Scientist: The target is acyl carrier protein from Gemmatimonas sp.

Target sequence: MSESTALQVRAVFTSVLGVPAEQLSDDASPDTIPSWDSLTHINLMLDIEGACGVQFEPDELMELRTVGAVVQRVVAARA

Starting binder: MNLEELSFEELLEEIKILLRELKAEINNAEGLDEDERMAYEYMVKIVVRDYEEVEKSGGDEAKAQEMIRVLERLIERLEAAA

The two are predicted to dock like this:
């Protein structure tokens, strides 16, 4: 089940960042993906809220900085 | 609004309008605690910084459209909290 959540989250990442899923390891971050700049990060987090049915705190929008951290947060929200 | 119908100059003007609106929403929002207000203010600073870069570019329509989407989504988020 969390495998499906991870795929959902990564699908949003591929859509927003324009990169293939192979580049979206758990450690992937704005430091490793050039299209993942600060503005795109905000848009990405907001899209994940809608797509996955979660609500982040405003400070979480800026504090979750890796694919893995975001996946874990969404998994926790659905648990 | 269809952002693809707007010229680059129209996109820049829309960004300025939405920035003014977002700042007003942050100031008027009921129920924001200090941490939440600081988070939104930080996001405004990001958009302002990026606006200056896009304006200097003279034609980065894709980035300007992205900025508009972010601003609209943040305003909607604040309005839903009201």

Colleague: Every structure and binding outcome here is predicted by computation, not measured.

Scientist: Binder E13, in helix 1, has no steady target contact. Is E13→A likely to strengthen binding?

Colleague: No, probably neutral. Alanine makes no steady contact either, and the starting design remains the incumbent, our best so far.

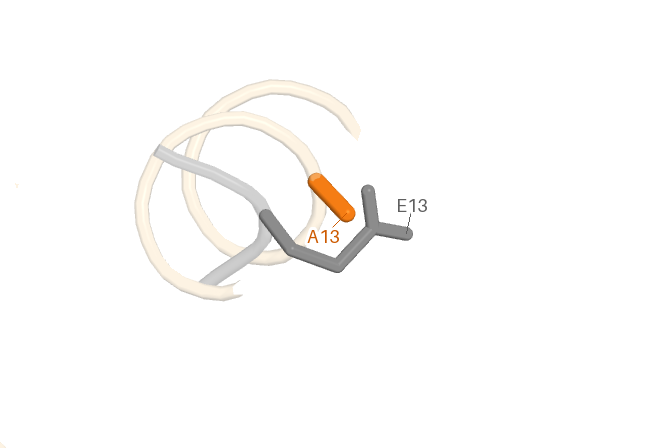
E13→A, with no target residue near enough to draw; close-ups show old side chains gray, new ones orange and target residues blue. These views use one predicted model apiece and draw its polar contacts as dashes; the text follows the consensus of the predictions, so the two can differ.

Scientist: M43, in the binder's helix 2, packs against target I42, L61 and M62. Up, down, or flat: predicted binding after M43→G?

Colleague: Down. Glycine only grazes I42 and M62, probably leaving this hydrophobic patch unfilled.

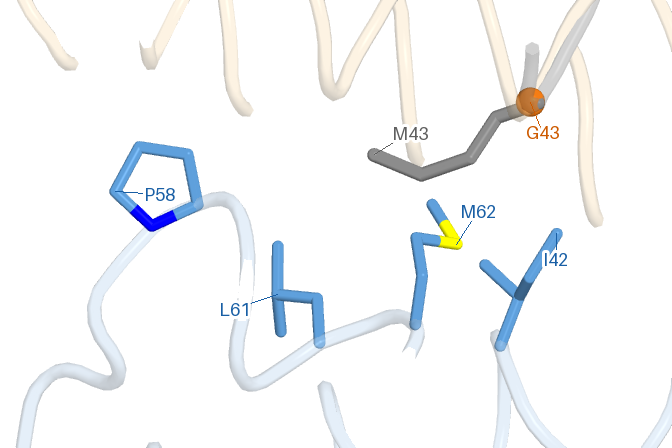
M43→G beside target I42, P58, L61 and M62.

Scientist: Say we engineer E36→D + D50→E + R73→I + R77→W. Binder E36 touches target P58 near like-charged E57, and D50 touches L39. In helix 3, R73 contacts target L46 and pairs with D47, while R77 pairs with E49 and hydrogen-bonds to F56's backbone. Gain, loss, or no real change?

Colleague: A large predicted loss, with no reliable pose. Removing the arginines' salt bridges may contribute, but no change is isolated.

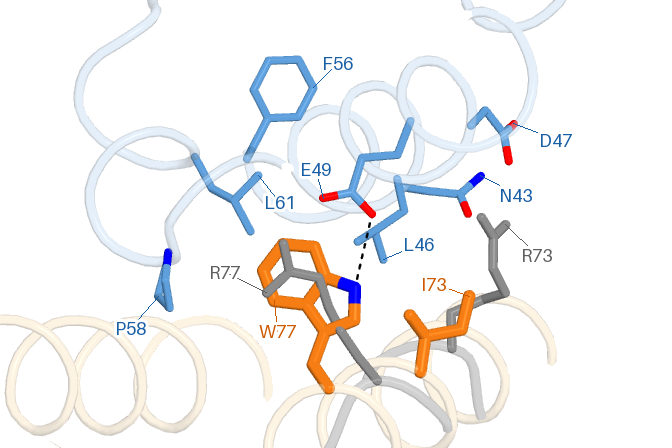
R77→W and R73→I near target L46, D47, E49 and F56.

Scientist: Binder E66, in helix 3, touches target L39 and hydrogen-bonds to T40 near acidic D37; E36 lies on P58 near E57. Is E36→A + E66→Q an upgrade or a downgrade?

Colleague: A predicted upgrade, and the new incumbent. A36 keeps target P58, while Q66 keeps L39 and a hydrogen bond to T40. Together they probably relieve repulsion from the acidic target.

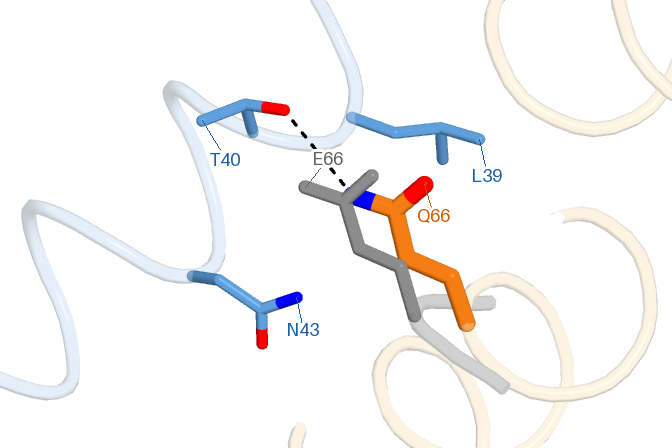
E66→Q beside target L39, T40 and N43.

Scientist: Binder M43 covers target I42, L61 and M62, R49 grazes S38, and L74 grazes I42 and L46. Is M43→V + R49→S + L74→V likely to strengthen binding?

Colleague: No, it probably weakens it. V74 still grazes its partners and S49 has no steady contact. V43 reaches only target I42, suggesting valine is too short, though the other changes may matter.

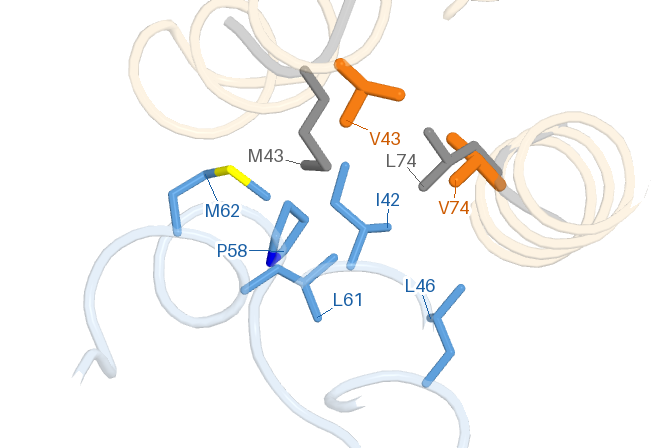
M43→V and L74→V near target I42, L46, L61 and M62.

Scientist: In binder helix 2, A39 touches target P58 and D59, Y42 touches M62, and I46 touches S38 and M62. R77 holds target E49, F56 and L61. Which way does binding go after A39→I + Y42→K + I46→A + R77→S?

Colleague: Far down in the prediction, with no trustworthy pose. Losing hydrophobic packing and a salt bridge together may be too much.

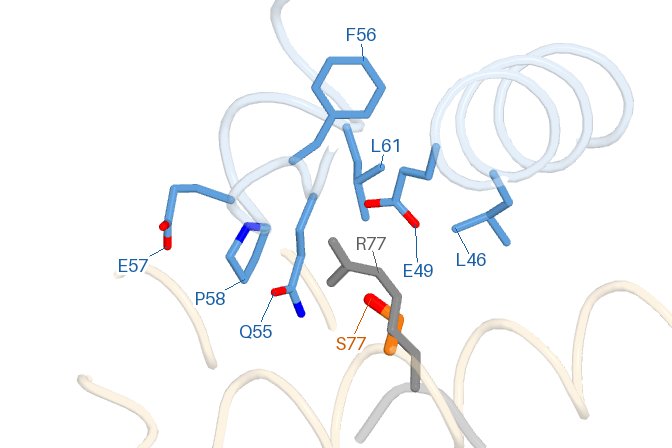
R77→S near target E49, F56 and L61.

Scientist: Binder D35, in helix 2, sits near like-charged target D59. R49 grazes target S38, and K63, in helix 3, pairs with D37 and touches L39. Gain, loss, or no real change from D35→S + R49→D + K63→R?

Colleague: A predicted gain, so this becomes the incumbent. S35 hydrogen-bonds to target D59, R63 keeps lysine's partners, and D49 has no steady contact. Binder I46 also reaches target L39. Trading repulsion for a hydrogen bond plausibly helps, though the credit can't be divided.

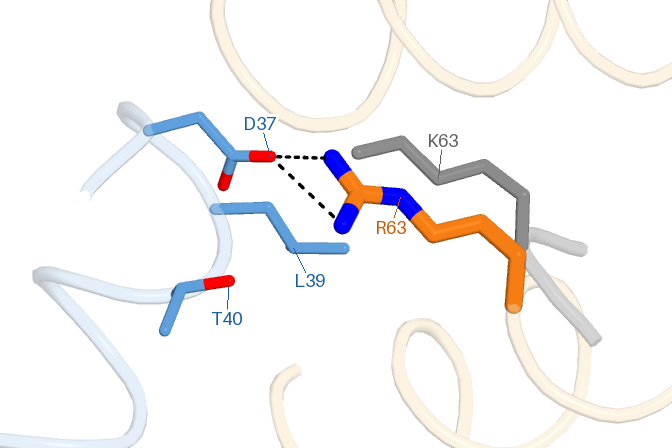
K63→R beside target D37, L39 and T40.

Scientist: Binder R63 and R77 form salt bridges with target D37 and E49, respectively. Is R63→N + R77→W an upgrade or a downgrade?

Colleague: A large predicted downgrade. N63 only brushes target L39. W77 spreads over target L46, E49, F56 through P58, and L61, and hydrogen-bonds to E49, but that apparently cannot replace the charge pairs. Binder M43 and I46 also lose some packing.

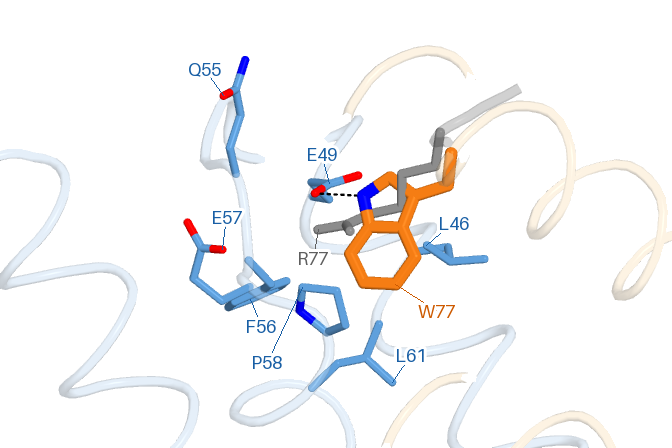
R77→W against target L46, E49, F56, P58 and L61.

Scientist: Is M43→Y + R77→V likely to strengthen binding? The methionine lies on target I42, L61 and M62; the arginine holds E49, F56 and L61.

Colleague: No, it probably weakens it. Y43 loses target M62, V77 has no steady contact, and the pose shifts. A bulky ring and a missing charge could both contribute.

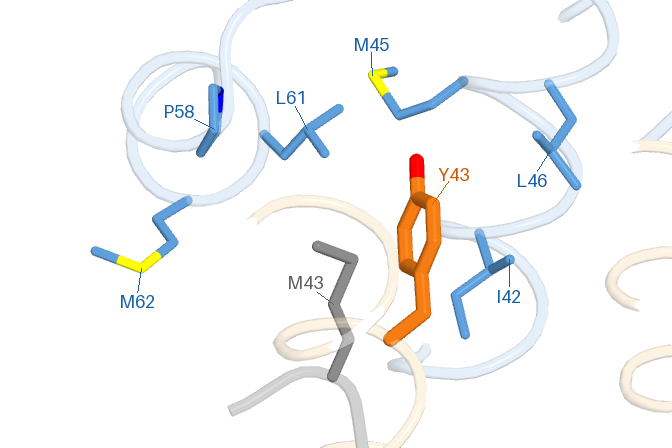
M43→Y near target I42, L61 and M62.

Scientist: Binder A36 rests on target P58. Up, down, or flat after A36→V?

Colleague: Predicted binding goes down. Valine still touches P58, and binder R73 loses a hydrogen bond to target N43, but the contacts offer no clear explanation.

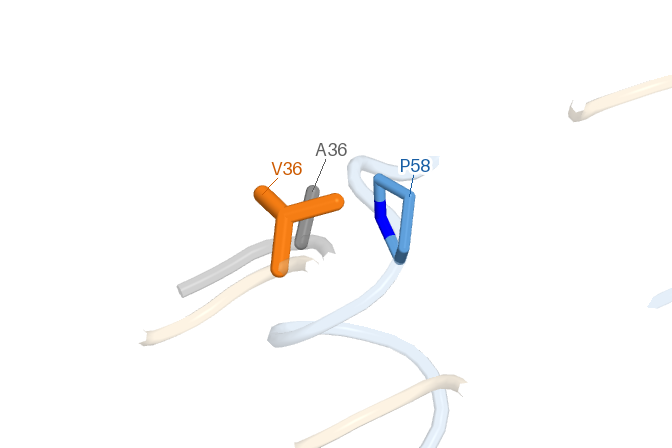
A36→V beside target P58.

Scientist: Say we make R63→L, where arginine pairs with target D37 and packs against L39. Gain, loss, or no real change?

Colleague: A predicted loss. Leucine gives up the salt bridge and hardly reaches L39. This lone change suggests the position needs a long, positive side chain.

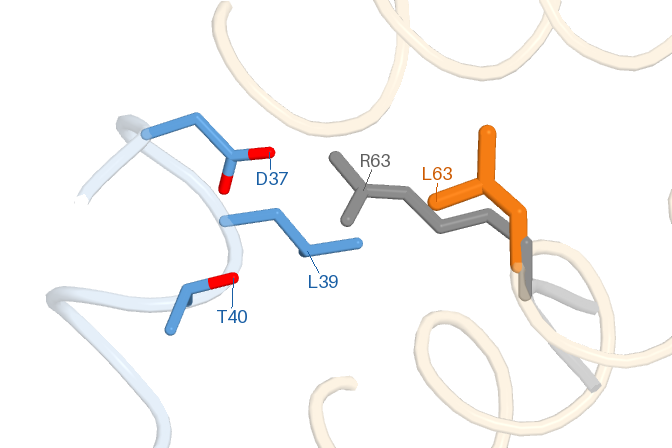
R63→L near target D37, L39 and T40.

Scientist: Binder A39 touches target P58 and D59, Y42 touches M62, R63 pairs with D37, and M67, in helix 3, touches L39. Upgrade or downgrade for A39→Q + Y42→M + R63→E + M67→I?

Colleague: A predicted downgrade. Q39 adds target M62 and M42 keeps it, but E63 and I67 only skim L39. Binder S35 also loses its bond to target D59. The charge reversal facing D37 is a likely contributor.

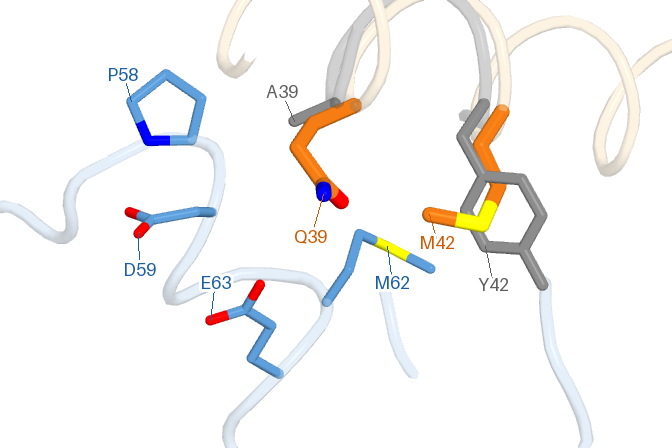
A39→Q and Y42→M near target P58, D59 and M62.

Scientist: Binder Y40 touches target P58, M43 covers the I42 patch, I46 spans S38, L39, I42 and M62, and Q66 hydrogen-bonds to T40. Is Y40→V + M43→Q + I46→M + Q66→V likely to strengthen binding?

Colleague: No, it probably weakens it greatly. Q43 keeps methionine's partners and bonds to target P58's backbone, but V40 scarcely reaches P58, M46 loses L39 and I42, and V66 loses the T40 bond. Thinner packing and a polar group in a hydrophobic patch may both cost.

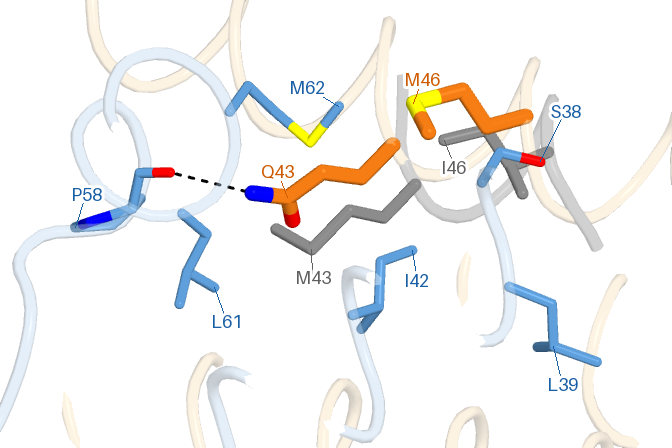
M43→Q and I46→M near target S38, L39, I42, L61 and M62.

Scientist: Binder M43 and I46 share target I42 and M62. In helix 3, V70 touches target L39, I42 and N43, while R73 engages N43, L46 and D47. Up, down, or flat after M43→H + I46→M + V70→I + R73→A?

Colleague: Predicted binding falls sharply, and no dependable pose emerges. Reshaping so much central packing may spoil the fit, but no single change can be blamed.

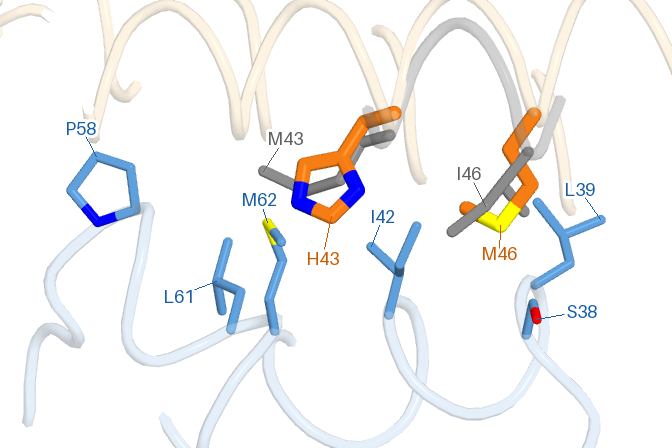
M43→H and I46→M near target L39, I42, L61 and M62.

Scientist: Binder A39 sits against target P58 and D59. Gain, loss, or no real change with A39→T?

Colleague: A predicted gain, giving a new incumbent. Threonine keeps both and reaches target M62, probably filling spare room. Binder R73 loses its bond to target N43 here too, so that bond seems dispensable.

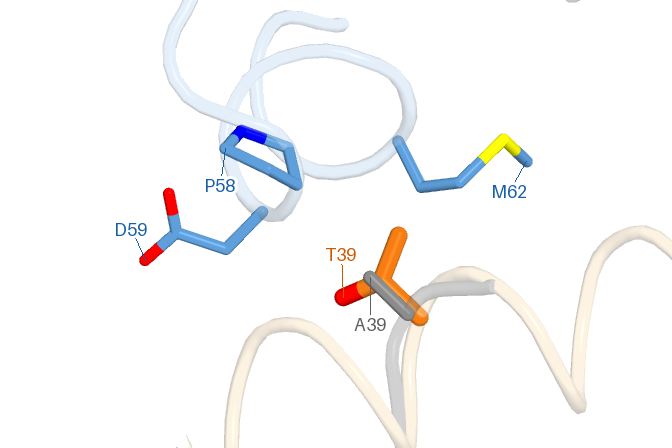
A39→T beside target P58, D59 and M62.

Scientist: Binder D50, in helix 2, just brushes target L39. Is D50→Q an upgrade or a downgrade?

Colleague: Neither; the prediction is a sideways move. Glutamine packs against L39, apparently adding little, and the incumbent stays.

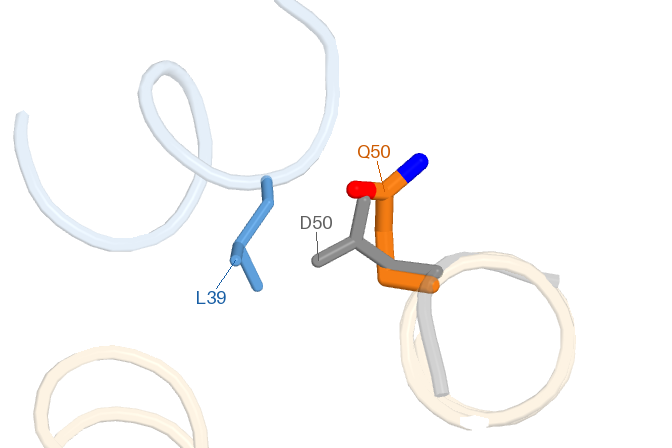
D50→Q beside target L39.

Scientist: Binder M43 lies on target I42, L61 and M62, R63 pairs with D37, and L74, in helix 3, packs against I42 and L46. Is M43→L + R63→K + L74→W likely to strengthen binding?

Colleague: No, it probably weakens it severely, leaving no credible pose. Lysine paired with target D37 earlier, so I suspect tryptophan's bulk or leucine's branching.

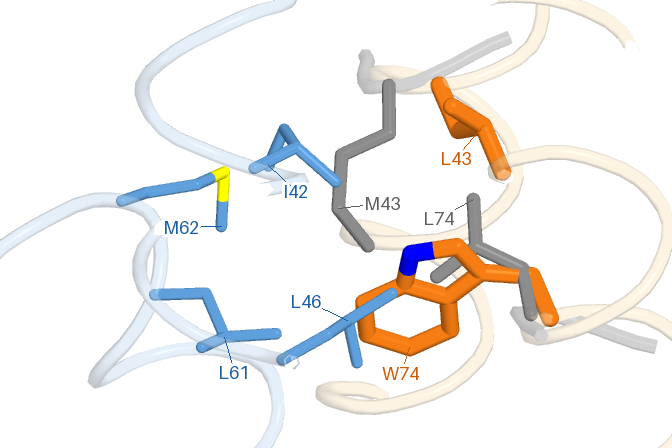
L74→W and M43→L near target I42, L46, L61 and M62.

Scientist: Binder R77 pairs with target E49, bonds to F56's backbone and touches L61. Up, down, or flat after R77→K?

Colleague: Up, in the prediction, and this mutant becomes the incumbent. Lysine keeps the charge and the same partners, so the contacts don't explain its advantage.

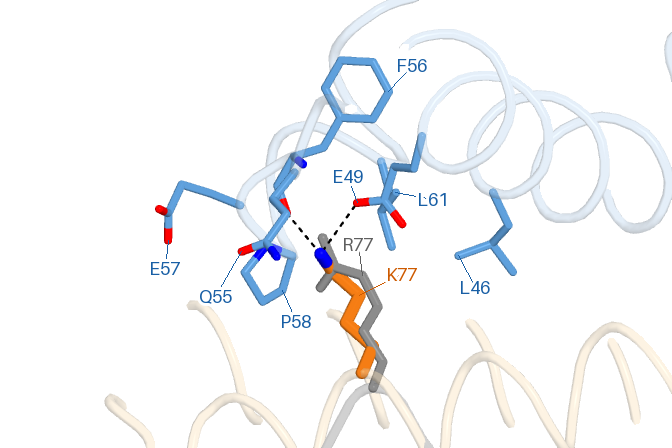
R77→K near target E49, F56 and L61.

Scientist: Say we engineer E13→A + D50→A + M67→I + R73→S. Binder E13 has no steady contact, D50 grazes target L39, M67 packs against it, and R73 holds L46 and D47. Gain, loss, or no real change?

Colleague: A predicted gain, and it takes over as incumbent. A50 and I67 pack against target L39, S73 keeps L46, and A13 stays out of contact. Binder Q66 gains a hydrogen bond to target N43. Better packing around L39 may offset losing the D47 salt bridge and contacts with L61, but the changes aren't separable.

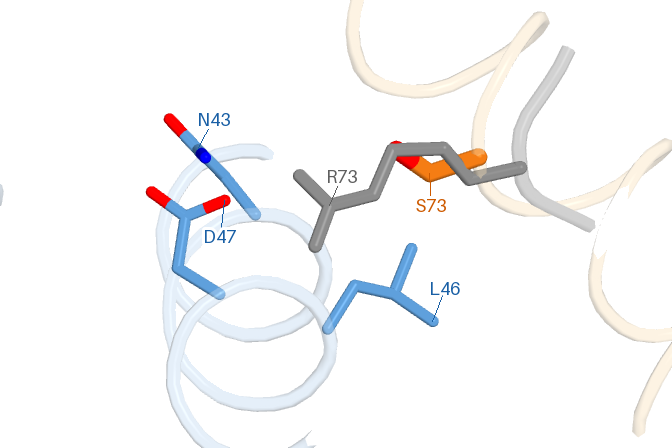
R73→S near target N43, L46 and D47.

Scientist: Which design is best overall?

Colleague: That last mutant, predicted to bind far better than the start, with a confidently modelled interface: MNLEELSFEELLAEIKILLRELKAEINNAEGLDESARMTYEYMVKIVVDAYEEVEKSGGDEARAQQIIRVLESLIEKLEAAA

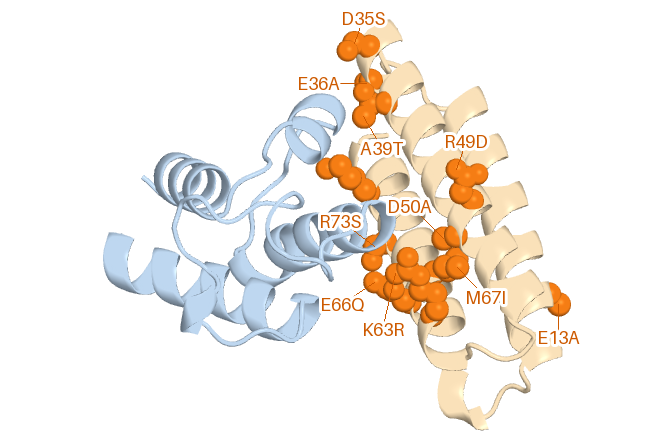
The final complex, target pale blue and binder pale orange, with side chains that differ from the start as orange spheres.

Scientist: What does this target want from a binder?

Colleague: The predictions favor a hydrophobic center from helices 2 and 3. Binder M43, I46, I67, V70 and L74 cover target L39, I42, L46 and M62, with Y40 and Y42 resting on target P58 and M62. Near P58, alanine suits binder position 36 and threonine suits 39.

Around that center, they favor positive side chains, R63 facing target D37 and K77 facing E49, and neutral hydrogen-bonding ones, S35 facing D59 and Q66 facing T40 and N43. Binder R73's salt bridge appears expendable.

They disfavor acids facing the target's acids, losing the charge at binder 63 or 77, and valine at 36. Every mutant replacing M43 also fares worse, though only glycine is tested alone.